# Side-chain choices for a minibinder against a Parvularcula DNA-binding stress protein

The surface this binder covers is a helical patch on a DNA-binding stress protein from Parvularcula. Small and hydrophobic side chains run through its middle, acidic residues cluster toward one end, and lysines flank a tryptophan at the other.

Target sequence: MATTETIAQKLLQVLGNTYVLYGKTHSYHWNVTGARFHALHNLFEEHYRAMWESLDDIAERIRTLGVTAPLSTREMAEASSIKENDNAVPSADTMLQNLVSDHTTWLEDAEGALDEASDVGDTGTEDLLSTLIAAHEKMRWMLKSSIDD

Starting minibinder, 78 residues: SDDDGGGGTPEERKERKKRKKFRRNYKLFLKVLRNFLRDIENDPNPTEQQYDDFMDFAREQFERYFDEEEREFLRRLF

Computed backbone of the complex, before any changes:
């Protein structure tokens, strides 16, 4: 069975993933160019705002479990399994491919956290994670559907 | 299952884990679809394209959350 510490560590990873992915999406919003600029600029903004809003929900759940939330951007990046952006601006399709891959990682880690919460009957964490999983599934689908190939 | 996951033969544990995963995936699948559909249903003037997009999304999620055997089982119920 999972312990409270194990669930909090999984949530810390989800929080870090969310923070990094939010930052990557926000940065792509700034840097995207090309024929699809208007659509992608707006899509990335919709997504980073949703992710920014979810940070409090995740961090406050960690606090409810009795664990300190991260105090620095360094701690959040270190908890993340998602890598930060490189310093070179990729093409729009590469941006989309990177975000699809990152949302896939986010979903895998969140589903792992959900399983741990379910094992101990932590209904509050289950409700939070299932809600966020649904949002990230839709975000990933929209990103994948935006790839030209 | 109701078990904490420690009992039984290896085959019995594997089957319980599979059933637990199916139930989890079914709950998630429904929530994922409801979330997508909610935006369409809250739109005062939904378009046919939005419903087509939902159907494409639902098909993709159905394949994502369930293996072939599970999909055949679910198709017979609907």
């Amino acid at each position: 069975m999972a312990t409270t510490e194990t669930i909090a560590q999984k949530l810390l990873q989800v929080l870090g993933n969310t923070y990094v992915l939010y930052g990557k999406t926000h940065s792509y919003h700034w840097n995207v160019t090309g024929a699809r600029f208007h659509a992608l600029h707006n899509l990335f903004e919709e997504h980073y705002r949703a992710m920014w809003e979810s940070l409090d929900d995740i961090a406050e759940r960690i606090r409810t479990l009795g664990v300190t939330a991260p105090l620095s951007t360094r701690e959040m990046a270190e908890a993340s399994s998602i890598k930060e952006n490189d310093n070179a601006v990729p093409s729009a399709d590469t941006m989309l491919q990177n975000l699809v891959s990152d949302h896939t990682t986010w979903l895998e880690d969140a589903e792992g956290a959900l399983d741990e919460a379910s094992d101990v009957g932590d209904t509050g964490t289950e409700d939070l994670l299932s809600t966020l999983i649904a949002a990230h599934e839709k975000m990933r689908w929209m990103l994948k559907s935006s790839i030209d190939d | 299952s109701d078990d904490d996951g420690g009992g039984g033969t290896p085959e019995e544990r594997k089957e319980r884990k599979k059933r637990k995963k199916f139930r989890r995936n079914y709950k998630l699948f429904l929530k994922v679809l409801r979330n997508f559909l909610r935006d369409i249903e809250n739109d005062p003037n939904p378009t046919e394209q939005q419903y087509d997009d939902f159907m494409d999304f639902a098909r993709e999620q159905f394949e994502r959350y369930f293996d072939e055997e599970e999909r055949e089982f679910l198709r017979r119920l609907f």

The binder lays two helices across the patch. The first runs from target Asp119 past Ile133 and Ala134 to Lys138, while the second covers target Glu137, Trp141 and Lys144. Every structure and binding effect here is a computer prediction, with nothing measured. Each trial makes one swap in the parent sequence, meaning the best design so far, and is compared with it.

## Trial 1: R64M

Replacing Arg64 on the binder's second helix with methionine leaves predicted binding about the same. The arginine forms salt bridges with target Glu111 and Glu137 but sits near the like-charged Arg140. Methionine gives up the bridges and rests against Arg140, while binder Gln61 settles against Glu137. Lost attraction and relieved repulsion may cancel. The parent keeps Arg64.

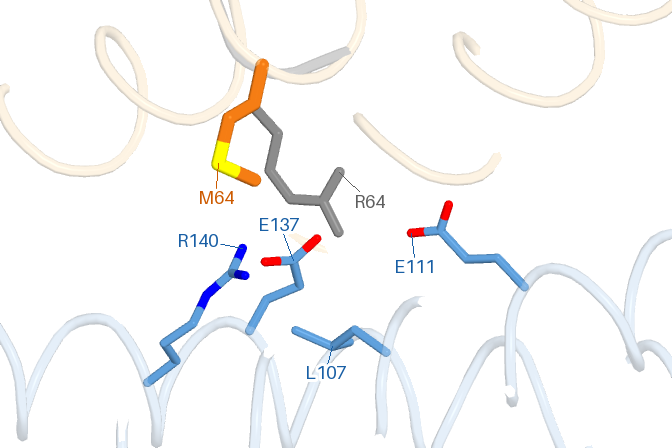
R64M near target Glu111, Glu137 and Arg140, with the old side chain gray, the new one orange and target residues blue. Here and below, any dashes link polar atoms that lie close in one sampled model; only those that persist from model to model count as bonds in the text.

## Trial 2: Q61L

Leucine in place of Gln61, also on the second helix, ranks level with the parent sequence. Either side chain only grazes target Glu137. Binder Arg64 loses its bridge to Glu111 and its packing against Glu137, at no evident cost. The swap is not kept.

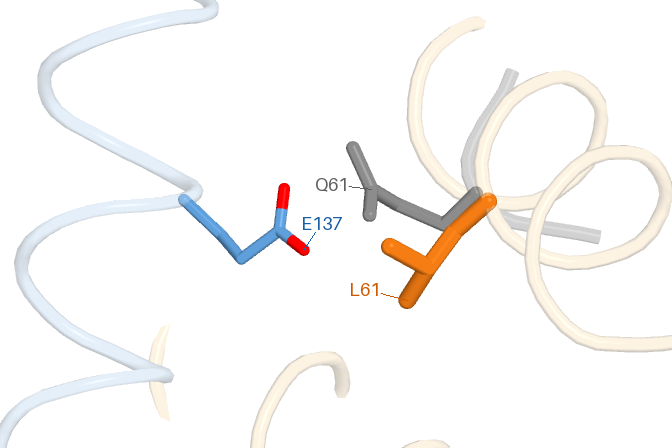
Q61L beside target Glu137.

## Trial 3: R64K

Lysine at binder position 64 gives a predicted gain. It keeps arginine's salt bridges to target Glu111 and Glu137 and is still close to Arg140. The new contact is a hydrogen bond from binder Gln61 to Glu137. Perhaps the slimmer lysine leaves room for that bond while retaining the charge that methionine lacks. R64K joins the parent sequence.

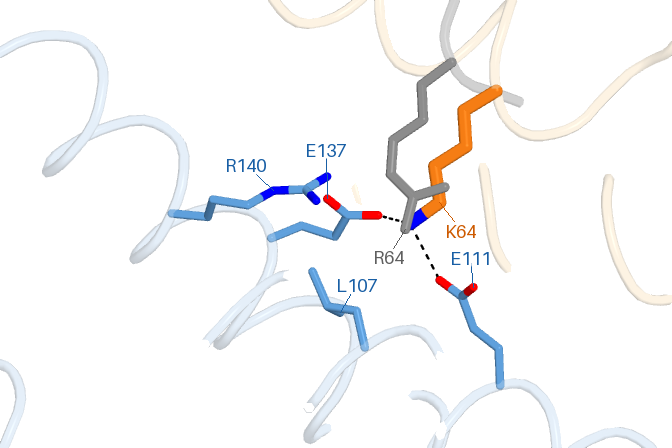
R64K among target Leu107, Glu111, Glu137 and Arg140.

## Trial 4: R38S

Shortening Arg38 to serine on the binder's first helix makes no real difference to predicted binding. The arginine has no lasting hold on the target, and serine merely brushes Lys138. The salt bridge between binder Glu60 and target Lys144 also drops out of this model. Arg38 stays.

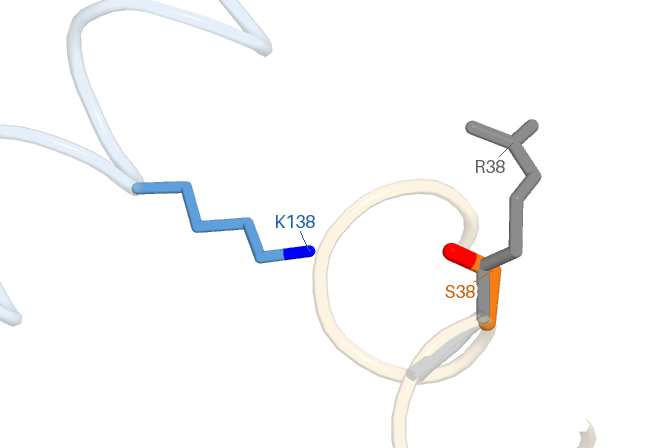
R38S near target Lys138.

## Trial 5: F57H

Predicted binding is weaker with histidine replacing Phe57 on the second helix. Phenylalanine lies against target Glu137 and Trp141. Histidine still touches Trp141 and hydrogen-bonds to it, but leaves Glu137.

The first helix's contacts shift too: binder Lys31 trades target Asp127 and Ser130 for Ala134, while binder Lys20 and Asn35 gain hydrogen bonds involving backbone atoms. The smaller, more polar ring probably fills this spot less well, so Phe57 is retained.

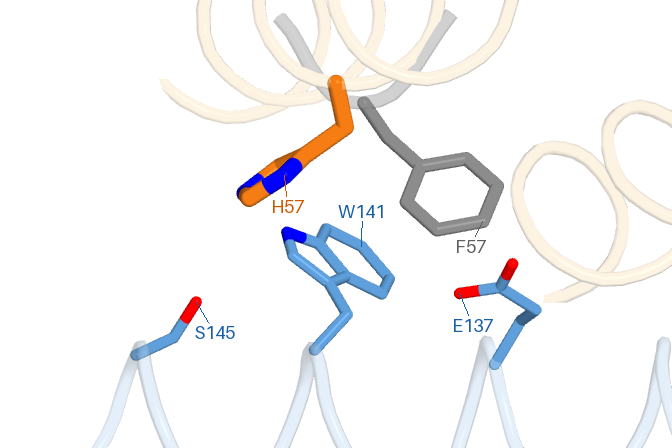
F57H with target Glu137, Trp141 and Ser145.

## Trial 6: E41L

Changing binder Glu41 to leucine is predicted to be neutral. Neither residue engages the target at this first-helix position, so the added hydrophobic surface presumably has nothing there to bury against. The parent sequence is unchanged.

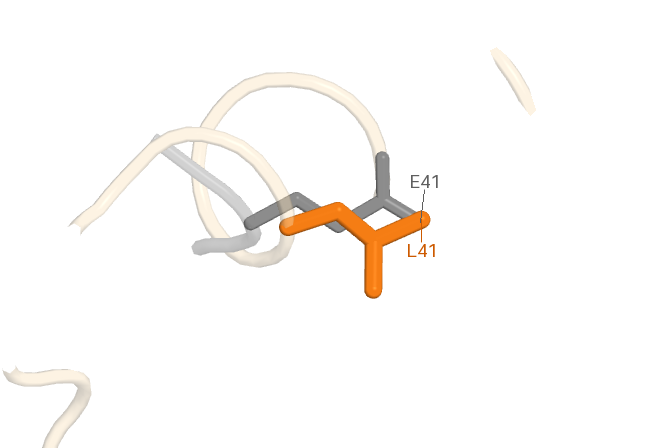
E41L, with no target residue near enough to draw.

## Trial 7: K17R

Arginine in place of Lys17 on the first helix brings a large predicted loss. Neither side chain makes a persistent target contact, though binder Lys21, a turn away, loses its salt bridge to target Asp115. The contacts do not explain a drop this large from so conservative a swap. Lys17 stays.

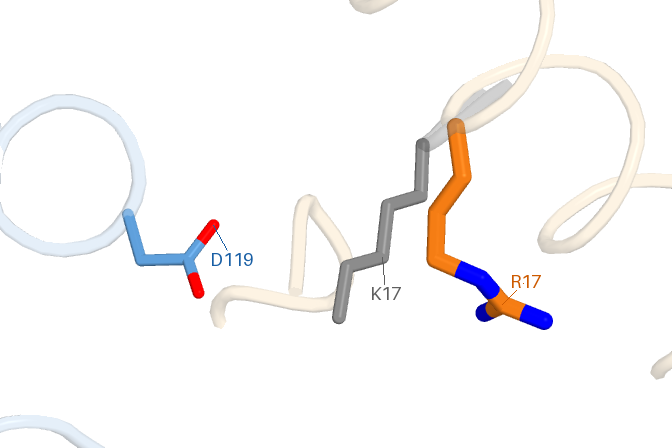
K17R near target Asp119.

## Trial 8: E60K

Reversing the charge of Glu60 on the second helix is predicted to weaken binding sharply. The glutamate pairs with target Lys144, whereas the lysine variant cannot be placed reliably on the target. Setting one positive charge against another is the likely cause, and the swap is dropped.

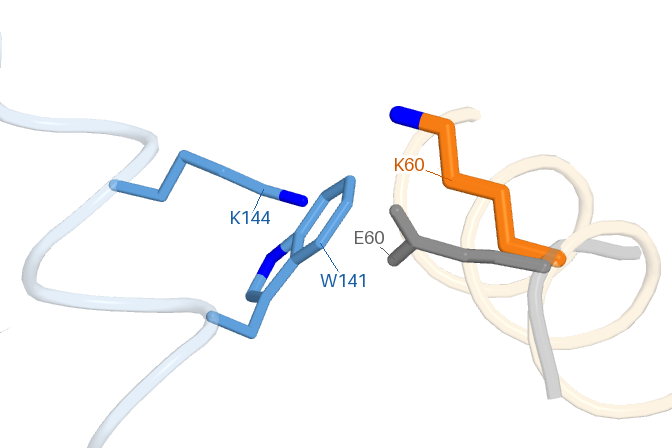
E60K laid onto the earlier design's pose, with target Trp141 and Lys144.

## Trial 9: R24H

With histidine at position 24 on its first helix, the binder ranks far lower. In the parent sequence, Arg24 bridges to target Asp115 and Asp119, and both leans on and hydrogen-bonds to Ser118. Histidine replaces all this with packing against Leu114. Shorter and mostly uncharged, it seems poorly suited to this acidic stretch. Arg24 remains.

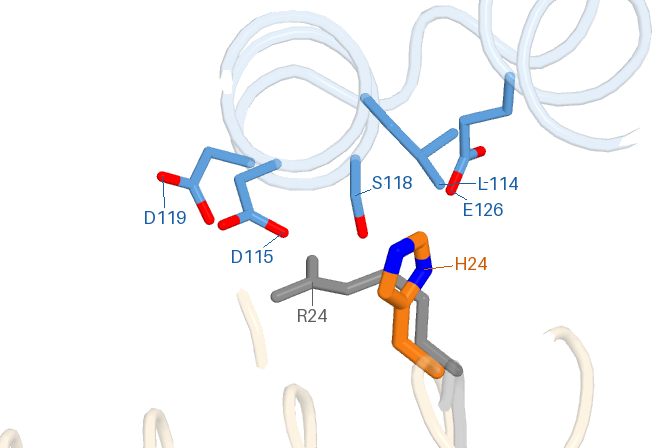
R24H with target Leu114, Asp115, Ser118, Asp119 and Glu126.

## Trial 10: L28M

Methionine in place of Leu28, further along the first helix, is predicted to bind more weakly. Leucine nestles against target Ser130 and Ile133, and methionine keeps those contacts and adds Ala134. Touching more of the target does not help here, possibly because a compact, branched side chain fits better than a long, flexible one. The parent keeps Leu28.

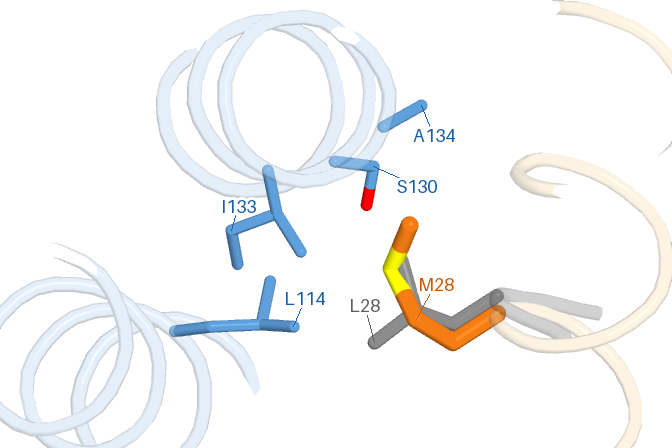
L28M against target Leu114, Ser130, Ile133 and Ala134.

## Trial 11: K21P

Proline at binder position 21 produces a predicted loss. Lys21 forms a salt bridge with target Asp115, while proline makes no stable target contact, although binder Gln61 gains packing against Glu137. Proline also lacks the backbone NH that a helix uses for hydrogen bonding, so the lost charge, a disturbed first helix or both could be responsible. Lys21 stays.

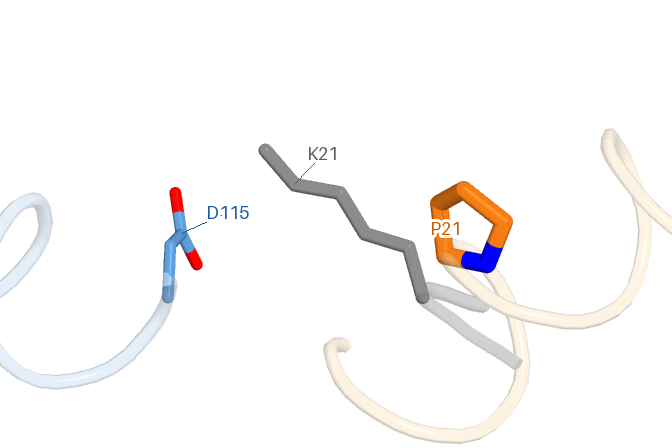
K21P beside target Asp115.

## Trial 12: D39R

Predicted binding is much weaker when Asp39 on the first helix becomes arginine. The aspartate makes a salt bridge with target Lys138, and the variant has no trustworthy bound arrangement. As with E60K, the swap puts a positive charge opposite a target lysine, which suggests repulsion. It is not kept.

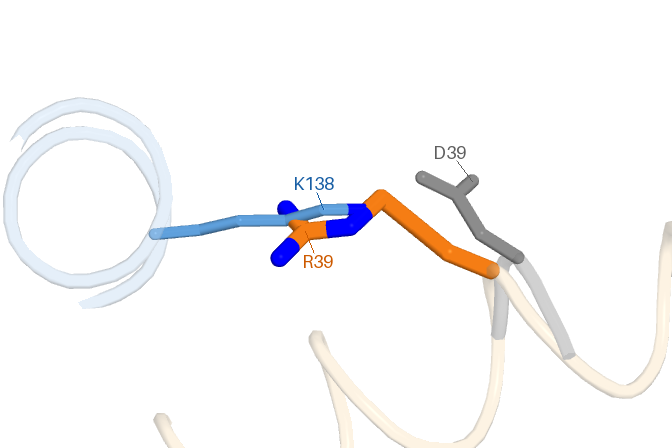
D39R laid onto the earlier design's pose, with target Lys138.

## Trial 13: F57W

Enlarging binder Phe57 to tryptophan ranks far below the parent sequence. Phenylalanine fits against target Glu137 and Trp141, but with tryptophan the binder's position becomes too uncertain to read contacts from. The larger ring may crowd the site. Together with F57H, this suggests that both size and a nonpolar face matter here. Phe57 stays.

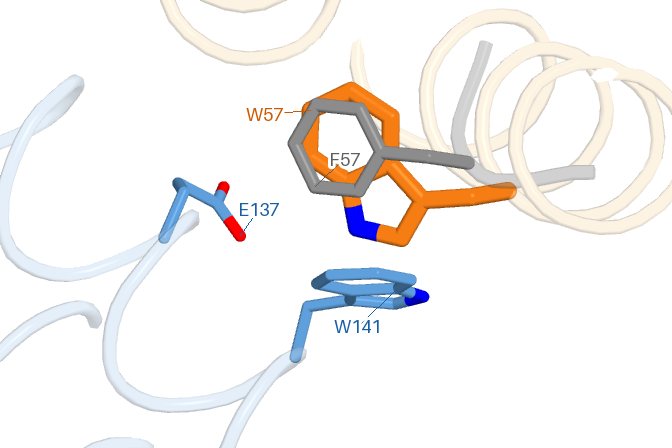
F57W with target Glu137 and Trp141.

## Trial 14: V32I

Isoleucine in place of Val32 on the first helix is predicted to strengthen binding. Both residues sit against target Ala134 and Glu137, so the extra methylene may simply fill that space more snugly.

Elsewhere, binder Lys20 gains a hydrogen bond to the backbone of target Ser118, binder Tyr65 gains one to Glu111, and binder Gln61 presses against Glu137. Binder Lys31 loses its hydrogen bond to Ser130. These shifts hint at a small reseating of both helices. V32I is carried forward alongside R64K.

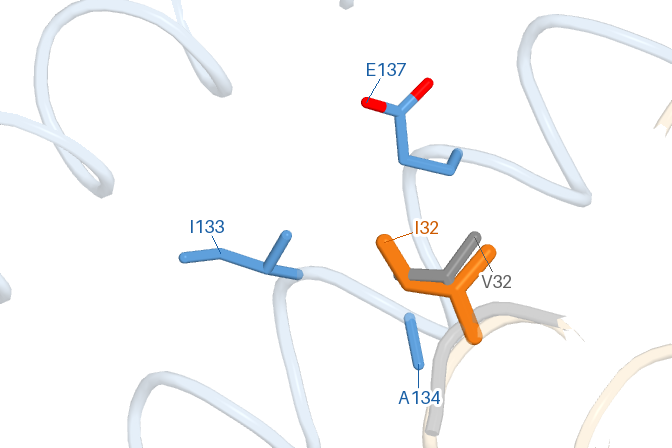
V32I against target Ile133, Ala134 and Glu137.

## Trial 15: L28K

Lysine at binder position 28 causes a large predicted loss. Leucine's fit against target Ser130 and Ile133 gives way to a complex that cannot be modelled with confidence. Burying a charge against an isoleucine is probably costly, and lysine is also long and unbranched, like the methionine tried here. Leu28 is retained.

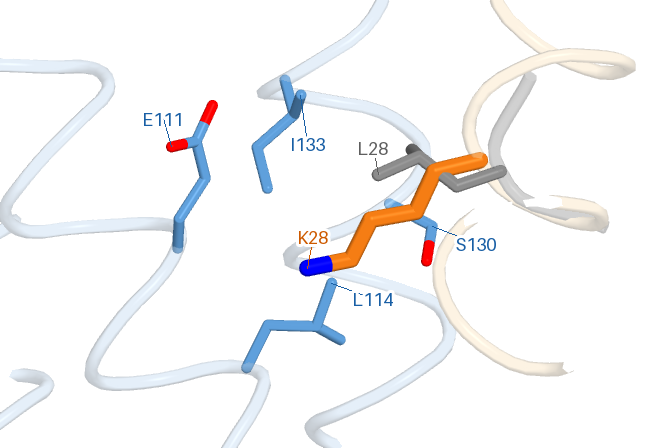
L28K laid onto the earlier design's pose, with target Glu111, Leu114, Ser130 and Ile133.

## Trial 16: E60K

Made in the parent sequence that now carries Ile32, the Glu60-to-lysine swap is again predicted to bind far more weakly. The bridge to target Lys144 disappears, and the new lysine finds no regular partner. Binder Phe36 also loses contact with Lys138, and binder Gln61 lets go of Glu137. Since the bridge vanishes in trial 4 without a penalty, the opposing charge probably matters more than the missing pair. Glu60 stays.

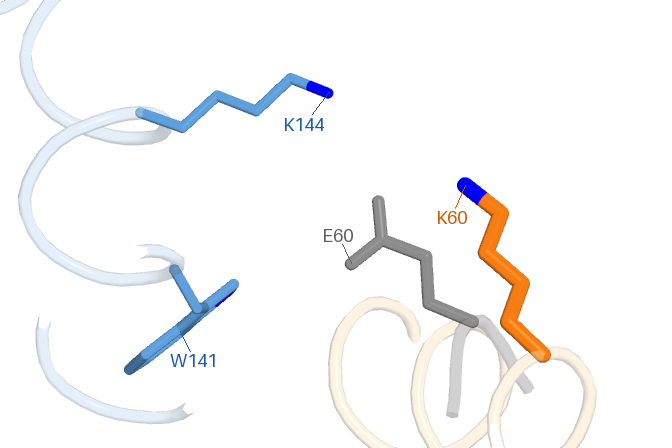
E60K with target Trp141 and Lys144.

## The resulting design

The best design is V32I/R64K. It ranks far higher than the starting binder, and its interface is predicted with confidence.

Final sequence: SDDDGGGGTPEERKERKKRKKFRRNYKLFLKILRNFLRDIENDPNPTEQQYDDFMDFAREQFEKYFDEEEREFLRRLF

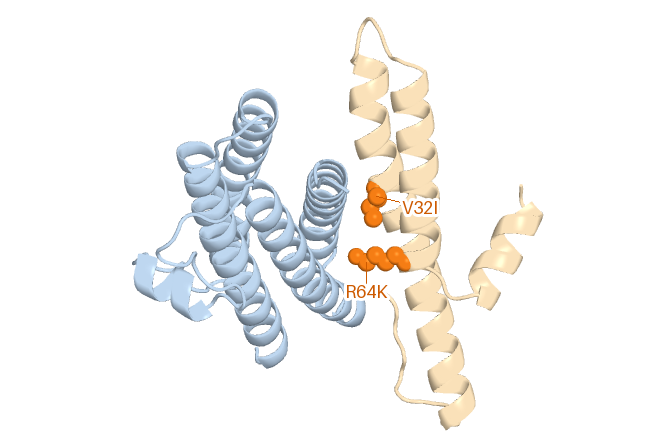
The whole final complex, with the target pale blue, the binder pale orange and the side chains that differ from the start as orange spheres.

## What this target wants from a binder

In the middle of the patch, the predictions favor closely fitted hydrophobic side chains: binder Leu28 against target Ser130 and Ile133, Ile32 against Ala134 and Glu137, and Phe57 against Glu137, Lys138 and Trp141. Binder Asn35, Phe36 and Asp53 add packing, though none of them is varied here.

Around that core, they favor complementary charge. Binder Arg24 faces target Asp115, with Lys21 worth keeping nearby, and lysine ranks best of the residues tried at 64, between Glu111 and Glu137. Binder Gln61 and Tyr65 add hydrogen bonds in that same acidic area, and Lys31 pairs with target Asp127. At the basic end, binder Asp39 and Glu60 meet target Lys138 and Lys144.

The predictions argue against positive charge at binder positions 39 and 60, methionine or lysine at 28, histidine or tryptophan at 57, histidine at 24 and proline at 21. They also disfavor arginine at 17, for unclear reasons. The swaps tried at the peripheral positions 38 and 41 change little, while the predicted gains come from modest changes of shape at positions already touching the target.